Mutating a nanobody against a Chlamydiota ferredoxin-type protein

The target is a 2Fe-2S ferredoxin-type domain-containing protein from Chlamydiota: MVKIKFHQAQKELNVSSGSEFLDIPGLPIQFGCKHGTCGTCSIRILCGMENLTKISPREGQTLKQKDLDPTHRLACQCAINGPVEIF

The starting nanobody, numbered sequentially along its chain, is: QVQLVESGGGLVQPGGSLRLSCAASGFTINDYYTYWVRQAPGKGPEWLSHMSAKSGTTKYTDSVKGRFTISRDNAKNTLYLQMNSLKPDDTAVYYCVAADAEYGSPPYWGQGTQVTVSS

Here is the predicted structure of the unmutated complex.
Amino acid sequence: MVKIKFHQAQKELNVSSGSEFLDIPGLPIQFGCKHGTCGTCSIRILCGMENLTKISPREGQTLKQKDLDPTHRLACQCAINGPVEIF
Amino acid sequence: QVQLVESGGGLVQPGGSLRLSCAASGFTINDYYTYWVRQAPGKGPEWLSHMSAKSGTTKYTDSVKGRFTISRDNAKNTLYLQMNSLKPDDTAVYYCVAADAEYGSPPYWGQGTQVTVSS
């Protein structure tokens, strides 16, 4: 089990390693296109960036185009493999 | 070796001002996204402000907008946070953070500087 902590939403969950964010119920995240193109599911990572799925060029391009700085990820493109804390 | 060192924290009365500095070494600060984050006792960390790499575009969280100003001196390789109209709720450890413009890399953190706003 790995911990996901949302500091601003004051939520903490334990999930199986390798779980995709799209499949985890109850996350305080709004999903849109689910393809990494709209930016609706953006989250700002406090720590544990290395515990998320490797960022693809498409995800990176979307973040830059949406003026989201490099501390962000698109949750719809992520699986969690270790502890992560999110603002 | 990358290093961020914060300074300028201290005790100040409500309504007062402080200027925090973050000296960067091992990289050119202009090439990085740079941030101020604070952590108050008993609260989660709060992102306050950032400055974009190269362009220097700034953004602020609502709680500090109009009171705090992020700036950068590329000749000194240093990030600043000017804090005005300080309130007791601003009491926290303040961290300087730098992120590579390459997305997906973990950011670098300083060790923090304590700011205390109290009579």
């Amino acid at each position: 089990m790995v911990k996901i902590k949302f500091h601003q939403a004051q939520k903490e969950l334990n999930v199986s390693s390798g779980s995709e964010f799209l499949d985890i119920p109850g996350l305080p995240i709004q999903f849109g296109c689910k393809h990494g193109t709209c930016g609706t599911c953006s989250i700002r990572i406090l720590c544990g960036m290395e515990n998320l799925t490797k960022i693809s060029p498409r995800e990176g391009q979307t973040l830059k185009q949406k003026d989201l700085d490099p501390t962000h990820r698109l949750a719809c493109q992520c699986a969690i493999n270790g502890p992560v804390e999110i603002f | 070796q990358v290093q961020l060192v914060e300074s300028g924290g201290g005790l100040v009365q409500p309504g007062g001002s402080l200027r925090l500095s973050c000296a960067a070494s091992g990289f050119t600060i202009n090439d990085y996204y740079t941030y101020w984050v604070r952590q108050a006792p008993g609260k989660g960390p709060e992102w306050l402000s950032h400055m974009s790499a190269k362009s220097g575009t700034t953004k602020y969280t609502d709680s500090v907008k109009g009171r705090f100003t992020i700036s950068r001196d590329n000749a000194k390789n240093t990030l600043y946070l000017q804090m005005n109209s300080l309130k007791p709720d601003d009491t926290a450890v303040y961290y300087c953070v730098a992120a590579d413009a390459e997305y997906g890399s973990p950011p670098y953190w300083g060790q923090g500087t304590q700011v205390t706003v109290s009579s």

All structures and binding outcomes here are computer predictions, not measurements.

1. What happens when the starting nanobody takes H50Q and K59H in CDR2 and G104V in CDR3? The modelled interface deteriorates sharply, and no reliable pose emerges. K59 originally forms a salt bridge with target D67 and a hydrogen bond to its backbone, while H50 and G104 only graze the target. A shorter, mostly neutral histidine would struggle to keep that salt bridge, though any of the three mutations could be responsible.

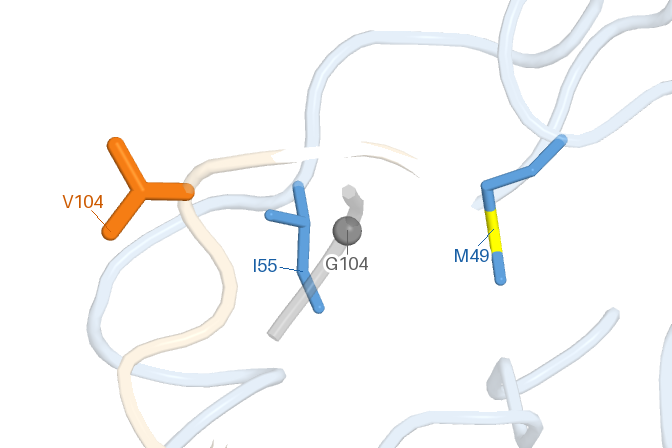
G104V laid onto the earlier pose near target M49 and I55, with the old side chain gray, the new one orange and target residues blue. In every panel, a dashed line is a polar contact in that particular model; the text goes by what most predictions agree on, which may be fewer bonds.

2. How does the starting design respond to Y33V and Y35W in CDR1, along with G104Y? The combination is predicted to be very harmful, leaving no dependable pose. In the incumbent, the best design so far, Y33 rests against target D69 and P70, while Y35 hydrogen-bonds to D69 and lies against it and T71. Valine has less reach and tryptophan lacks the hydroxyl, so the hold on this target loop may suffer, as may the fit around a much larger residue 104.

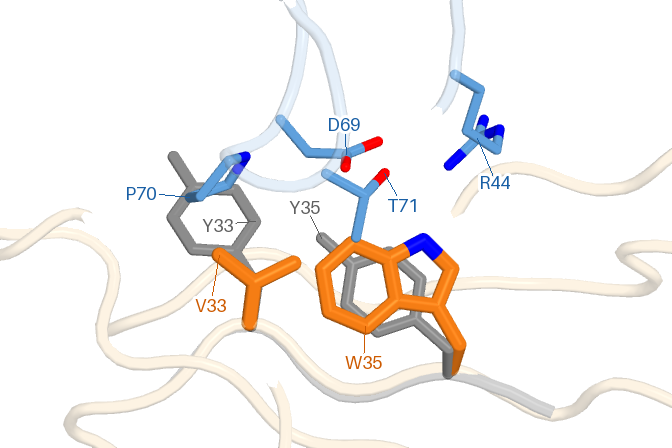
Y35W and Y33V laid onto the earlier pose, with target R44, D69, P70 and T71.

3. What does Y103M, alone in CDR3, do? It is predicted to be harmless but no better, so the starting design stays. The tyrosine sits against target I55, L63, K64, D69 and P70 and hydrogen-bonds to the L68 backbone. Methionine loses that bond, I55 and D69, but keeps the rest and reaches G60. Meanwhile, binder G104 and S105 gain backbone hydrogen bonds to target P70, and binder P107 meets target T71, which may offset the losses.

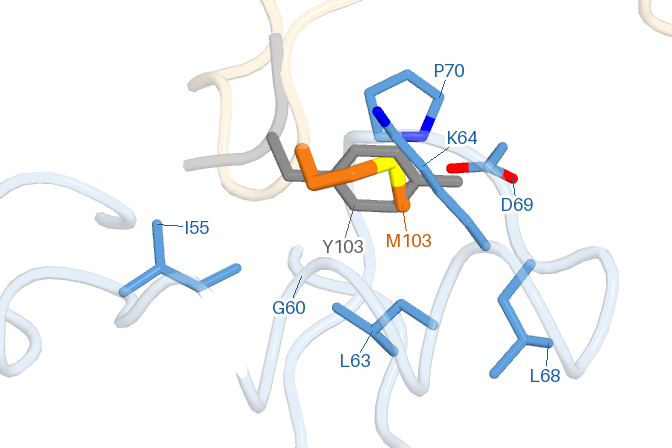
Y103M among target I55, G60, L63, K64, L68, D69 and P70.

4. And if the mutation there is Y103E, paired with Y33F? The modelled interface deteriorates, and the pose becomes uncertain. Glutamate would bring a negative charge to the site lined by target I55, L63 and D69, plausibly a poorer match than tyrosine or methionine. Phenylalanine keeps the ring that lies on target D69 and P70 but drops the hydroxyl, and its effect cannot be separated out.

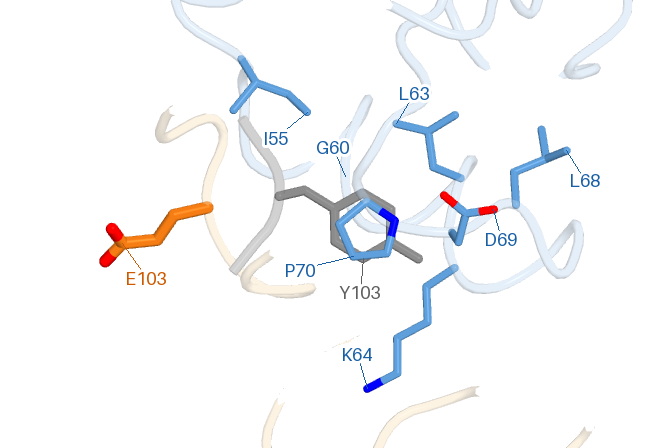
Y103E laid onto the earlier pose, near target I55, L63, K64, D69 and P70.

5. What comes of D100S and E102D in CDR3? The modelled interface improves, and this variant becomes the incumbent. Residue 100 only brushes target P70 before and after, and residue 102 has no stable contact in either form, so the contacts do not explain the gain. Removing a negative charge near a surface bearing target D67 and D69 could help, as could a shift in loop shape.

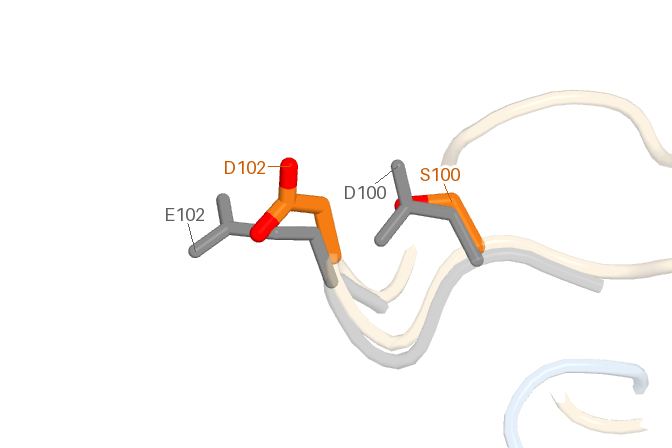
D100S and E102D, with no target residue close enough to draw.

6. How does the new incumbent fare with P107I, further along CDR3? The mutation is predicted to be helpful and is carried forward. Proline makes no lasting contact, whereas isoleucine nestles against target I45, M49 and T71, so its branched hydrocarbon probably covers a largely nonpolar patch that was going unused. The binder's framework adjusts too: W47 gains contact with target L46 and T71, W109 hydrogen-bonds to the L46 backbone, and V37 lets go of target F87.

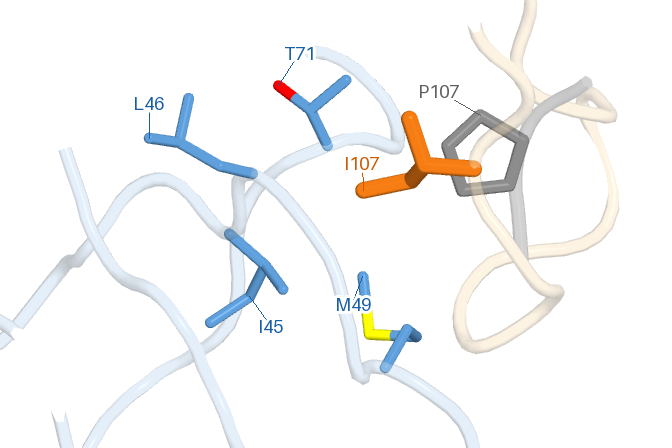
P107I beside target I45, L46, M49 and T71.

7. What is the effect of I29L in CDR1, T58I in CDR2 and G104A in CDR3? The modelled interface improves, and all three join the incumbent. Residues 29 and 58 have no regular contact before or after, and residue 104 merely goes from skimming target M49 and I55 to skimming E50. Elsewhere, binder H50 settles on target D69, A101 on target P70, and Y103 on target M49 while leaving K64. Binder P45 comes away from target H7 and L46. The benefit thus looks indirect.

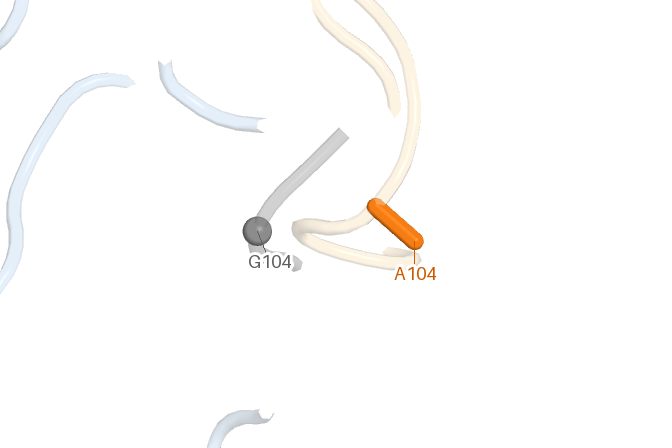
G104A with the old binder laid onto the new pose, and no target residue close enough to draw.

8. What follows from Y103A on its own? The modelled interface deteriorates. The incumbent's tyrosine spans target M49, I55, L63, P70 and R73, but alanine reaches only M49, and binder A101 also loses target P70. Since methionine was tolerated in the starting design, this site seems to need a large, mostly nonpolar side chain, though not necessarily a ring.

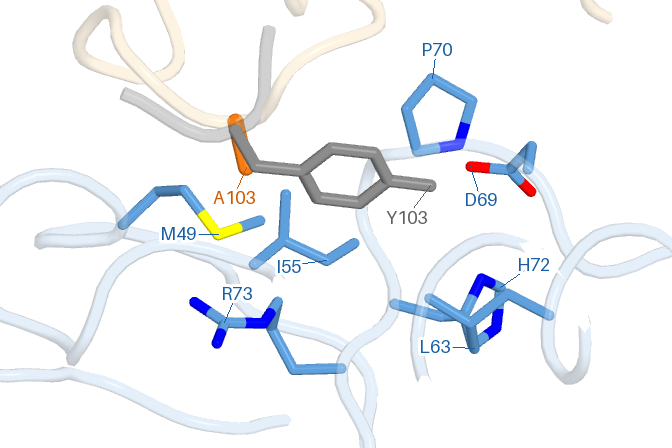
Y103A with target M49, I55, L63, P70 and R73 among the surrounding residues.

9. Where do Y33H, S100Y and S105P lead? Together they are predicted to be highly harmful, and the model cannot place the binder with confidence. Histidine offers target D69 and P70 a smaller, more polar ring. The incumbent's serines touch lightly, S100 at target P70 and S105 at target M49 and E50, so a bulky tyrosine or a rigid proline might distort CDR3. The cause remains open.

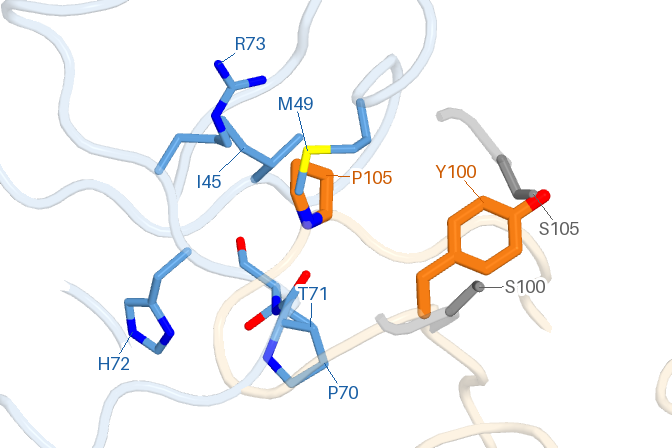
S105P and S100Y laid onto the earlier pose, near target M49, P70, T71 and R73.

10. What about Y33L together with A99F and A104N in CDR3? Again the modelled interface deteriorates badly, with no trustworthy pose. Leucine removes the flat ring from target D69 and P70. Binder A99 just reaches target P70 and T71, and A104 just reaches target E50. Such faint contact need not mean spare room, and the larger replacements could crowd the loop.

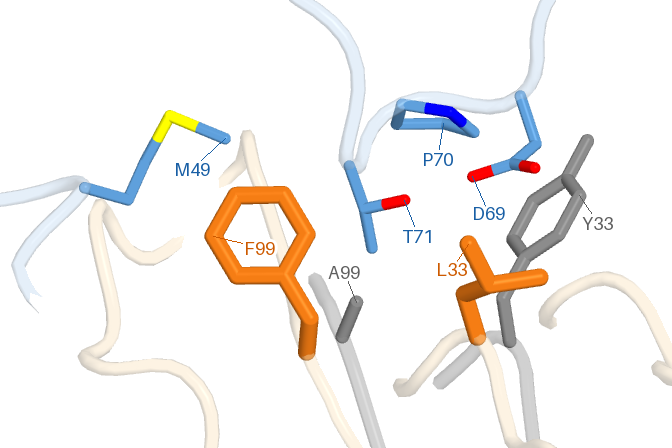
A99F and Y33L near target M49, D69, P70 and T71.

11. How do N30S and Y33W in CDR1 combine with I107P? They are predicted to do great harm, and no convincing pose is found. Binder N30 has no persistent contact to lose. Restoring proline presumably gives up the packing on target I45, M49 and T71 gained in round 6, and tryptophan may be too broad for the spot on target D69 and P70, although this round cannot test that separately.

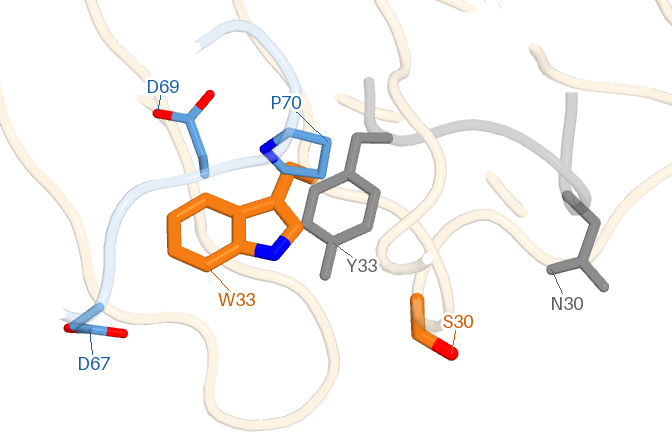
Y33W and N30S, with target D67, D69 and P70.

12. What does A104G show when made alone? The reversal is predicted to be harmful. Glycine grazes target M49 and I55 instead of E50, and several shifts from round 7 unwind. Binder H50 loses target D69, A101 loses target P70, and Y103 leaves target M49 for K64, D69 and a hydrogen bond to the L68 backbone. This isolates a contribution from alanine, which may steady the loop by restricting its backbone. Regaining a hydrogen bond does not guarantee a better design.

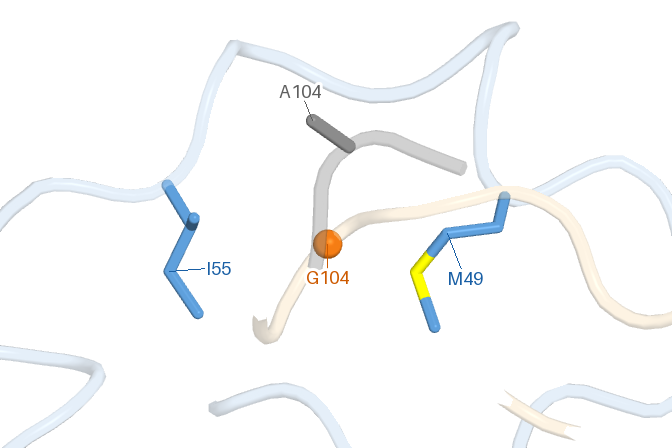
A104G near target M49 and I55, with the old binder laid onto the new pose.

13. What results from Y33I with S105A? The modelled interface deteriorates steeply. Isoleucine keeps target P70 but loses D69, while alanine at 105 still brushes target M49 but no longer E50. Binder H50 and A101 also lose their contacts with target D69 and P70, respectively. A looser grip on that loop is a plausible explanation, though the serine's missing hydroxyl may matter too.

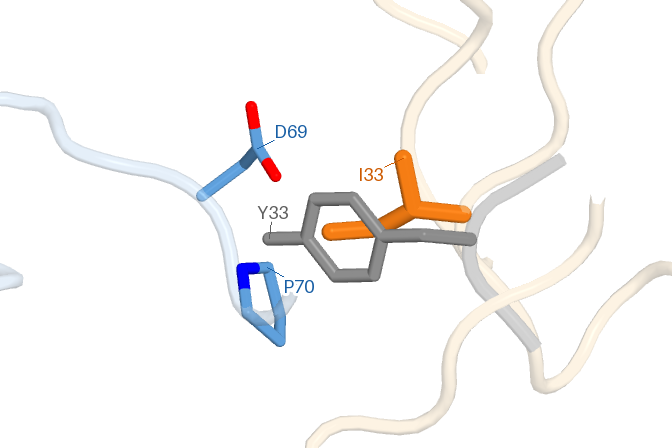
Y33I beside target D69 and P70.

14. How does the incumbent take Y35D and I107V? The pair is predicted to be severely harmful, with the binder's placement left uncertain. Aspartate would set a negative charge near target D69, where tyrosine supplies a hydrogen bond and packing that extends to T71. Valine would offer less surface to target I45, M49 and T71. Charge repulsion is the more obvious suspect, but neither mutation is tested alone.

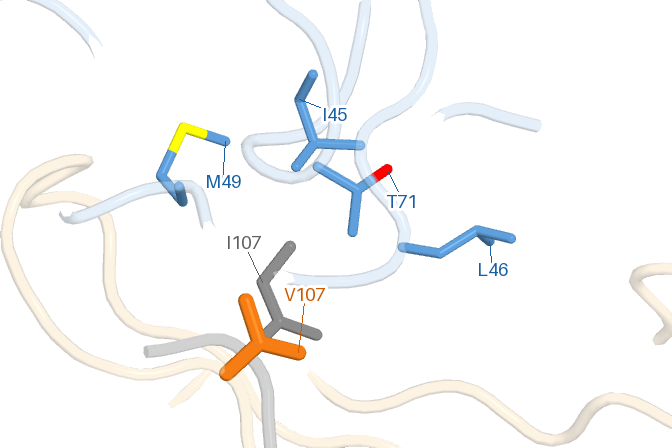
I107V laid onto the earlier pose, with target I45, L46, M49 and T71.

15. What happens with Y33D and S100G? The modelled interface deteriorates greatly and yields no credible pose. Aspartate replaces the ring on target D69 and P70 with a short acid that D69 could repel. Glycine removes a side chain that scarcely meets target P70, and it might also make CDR3 floppier.

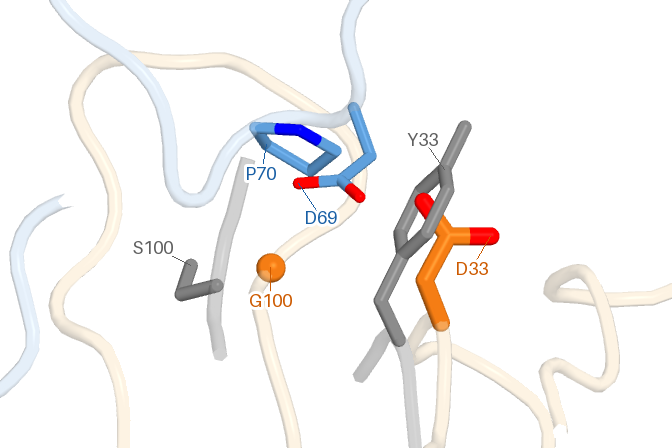
Y33D and S100G near target D69 and P70.

16. What do the CDR3 mutations S100I, A101L and S105V bring? They are predicted to be harmful. Residue 100 still skims target P70, residue 101 still rests on it, and residue 105 keeps a faint touch on target M49 but not E50. Binder A99 even gains packing on target P70. These contacts do not account for the decline, but the added nonpolar bulk finds no new target residue to cover.

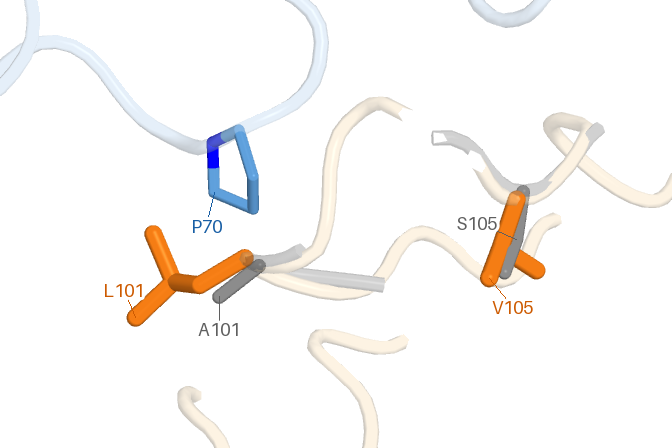
A101L and S105V, with target P70.

17. What is the outcome of P106Y alone in CDR3? The modelled interface deteriorates dramatically. Tyrosine lies against target E50 just as proline does, but its neighbours shift. Binder A101 loses target P70, and Y103 trades target M49 and R73 for K64, D69 and a hydrogen bond to the L68 backbone. This resembles round 12 and suggests that proline's rigidity helps position the loop.

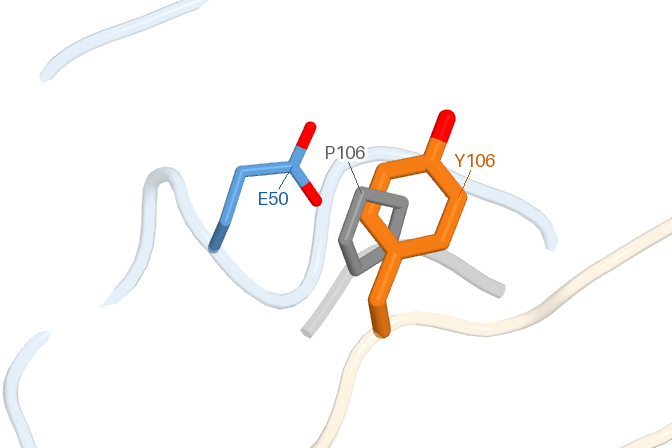
P106Y beside target E50.

The best design is the incumbent from round 7, carrying I29L, T58I, D100S, E102D, G104A and P107I. Its interface is predicted with confidence and is greatly improved over the start.

Its sequence is: QVQLVESGGGLVQPGGSLRLSCAASGFTLNDYYTYWVRQAPGKGPEWLSHMSAKSGTIKYTDSVKGRFTISRDNAKNTLYLQMNSLKPDDTAVYYCVAASADYASPIYWGQGTQVTVSS

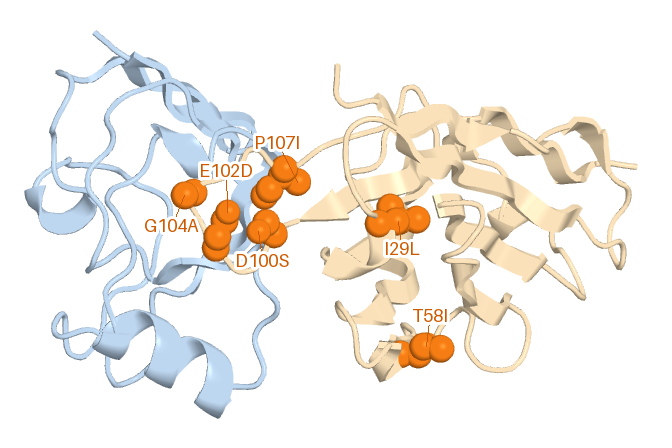
The final complex, with the target pale blue, the binder pale orange and side chains that differ from the start as orange spheres.

The predictions favor a binder that holds the target's loop from D67 to T71. Binder Y33 covers D69 and P70, Y35 hydrogen-bonds to D69, and K59 supplies a positive partner for D67, with H50 and A101 adding packing. Every variant that replaces Y33, Y35 or K59 fares worse, though always alongside other mutations, so keeping them is prudent and acids at 33 or 35 look especially risky.

They also favor nonpolar coverage nearby. Binder position 103 wants a large side chain, tyrosine or possibly methionine, against target L63, P70 and their neighbours. Isoleucine suits position 107 over target I45, M49 and T71, while framework W47 and W109 flank target L46.

The rest of CDR3 appears to matter mainly for its shape. The predictions favor alanine over glycine at 104, proline over tyrosine at 106, and the S100 and D102 pair over the original residues. Avoid shrinking 103 to alanine, and be wary of charge there or of added bulk at 99 to 101, 104 and 105, even where the existing side chain hardly meets the target.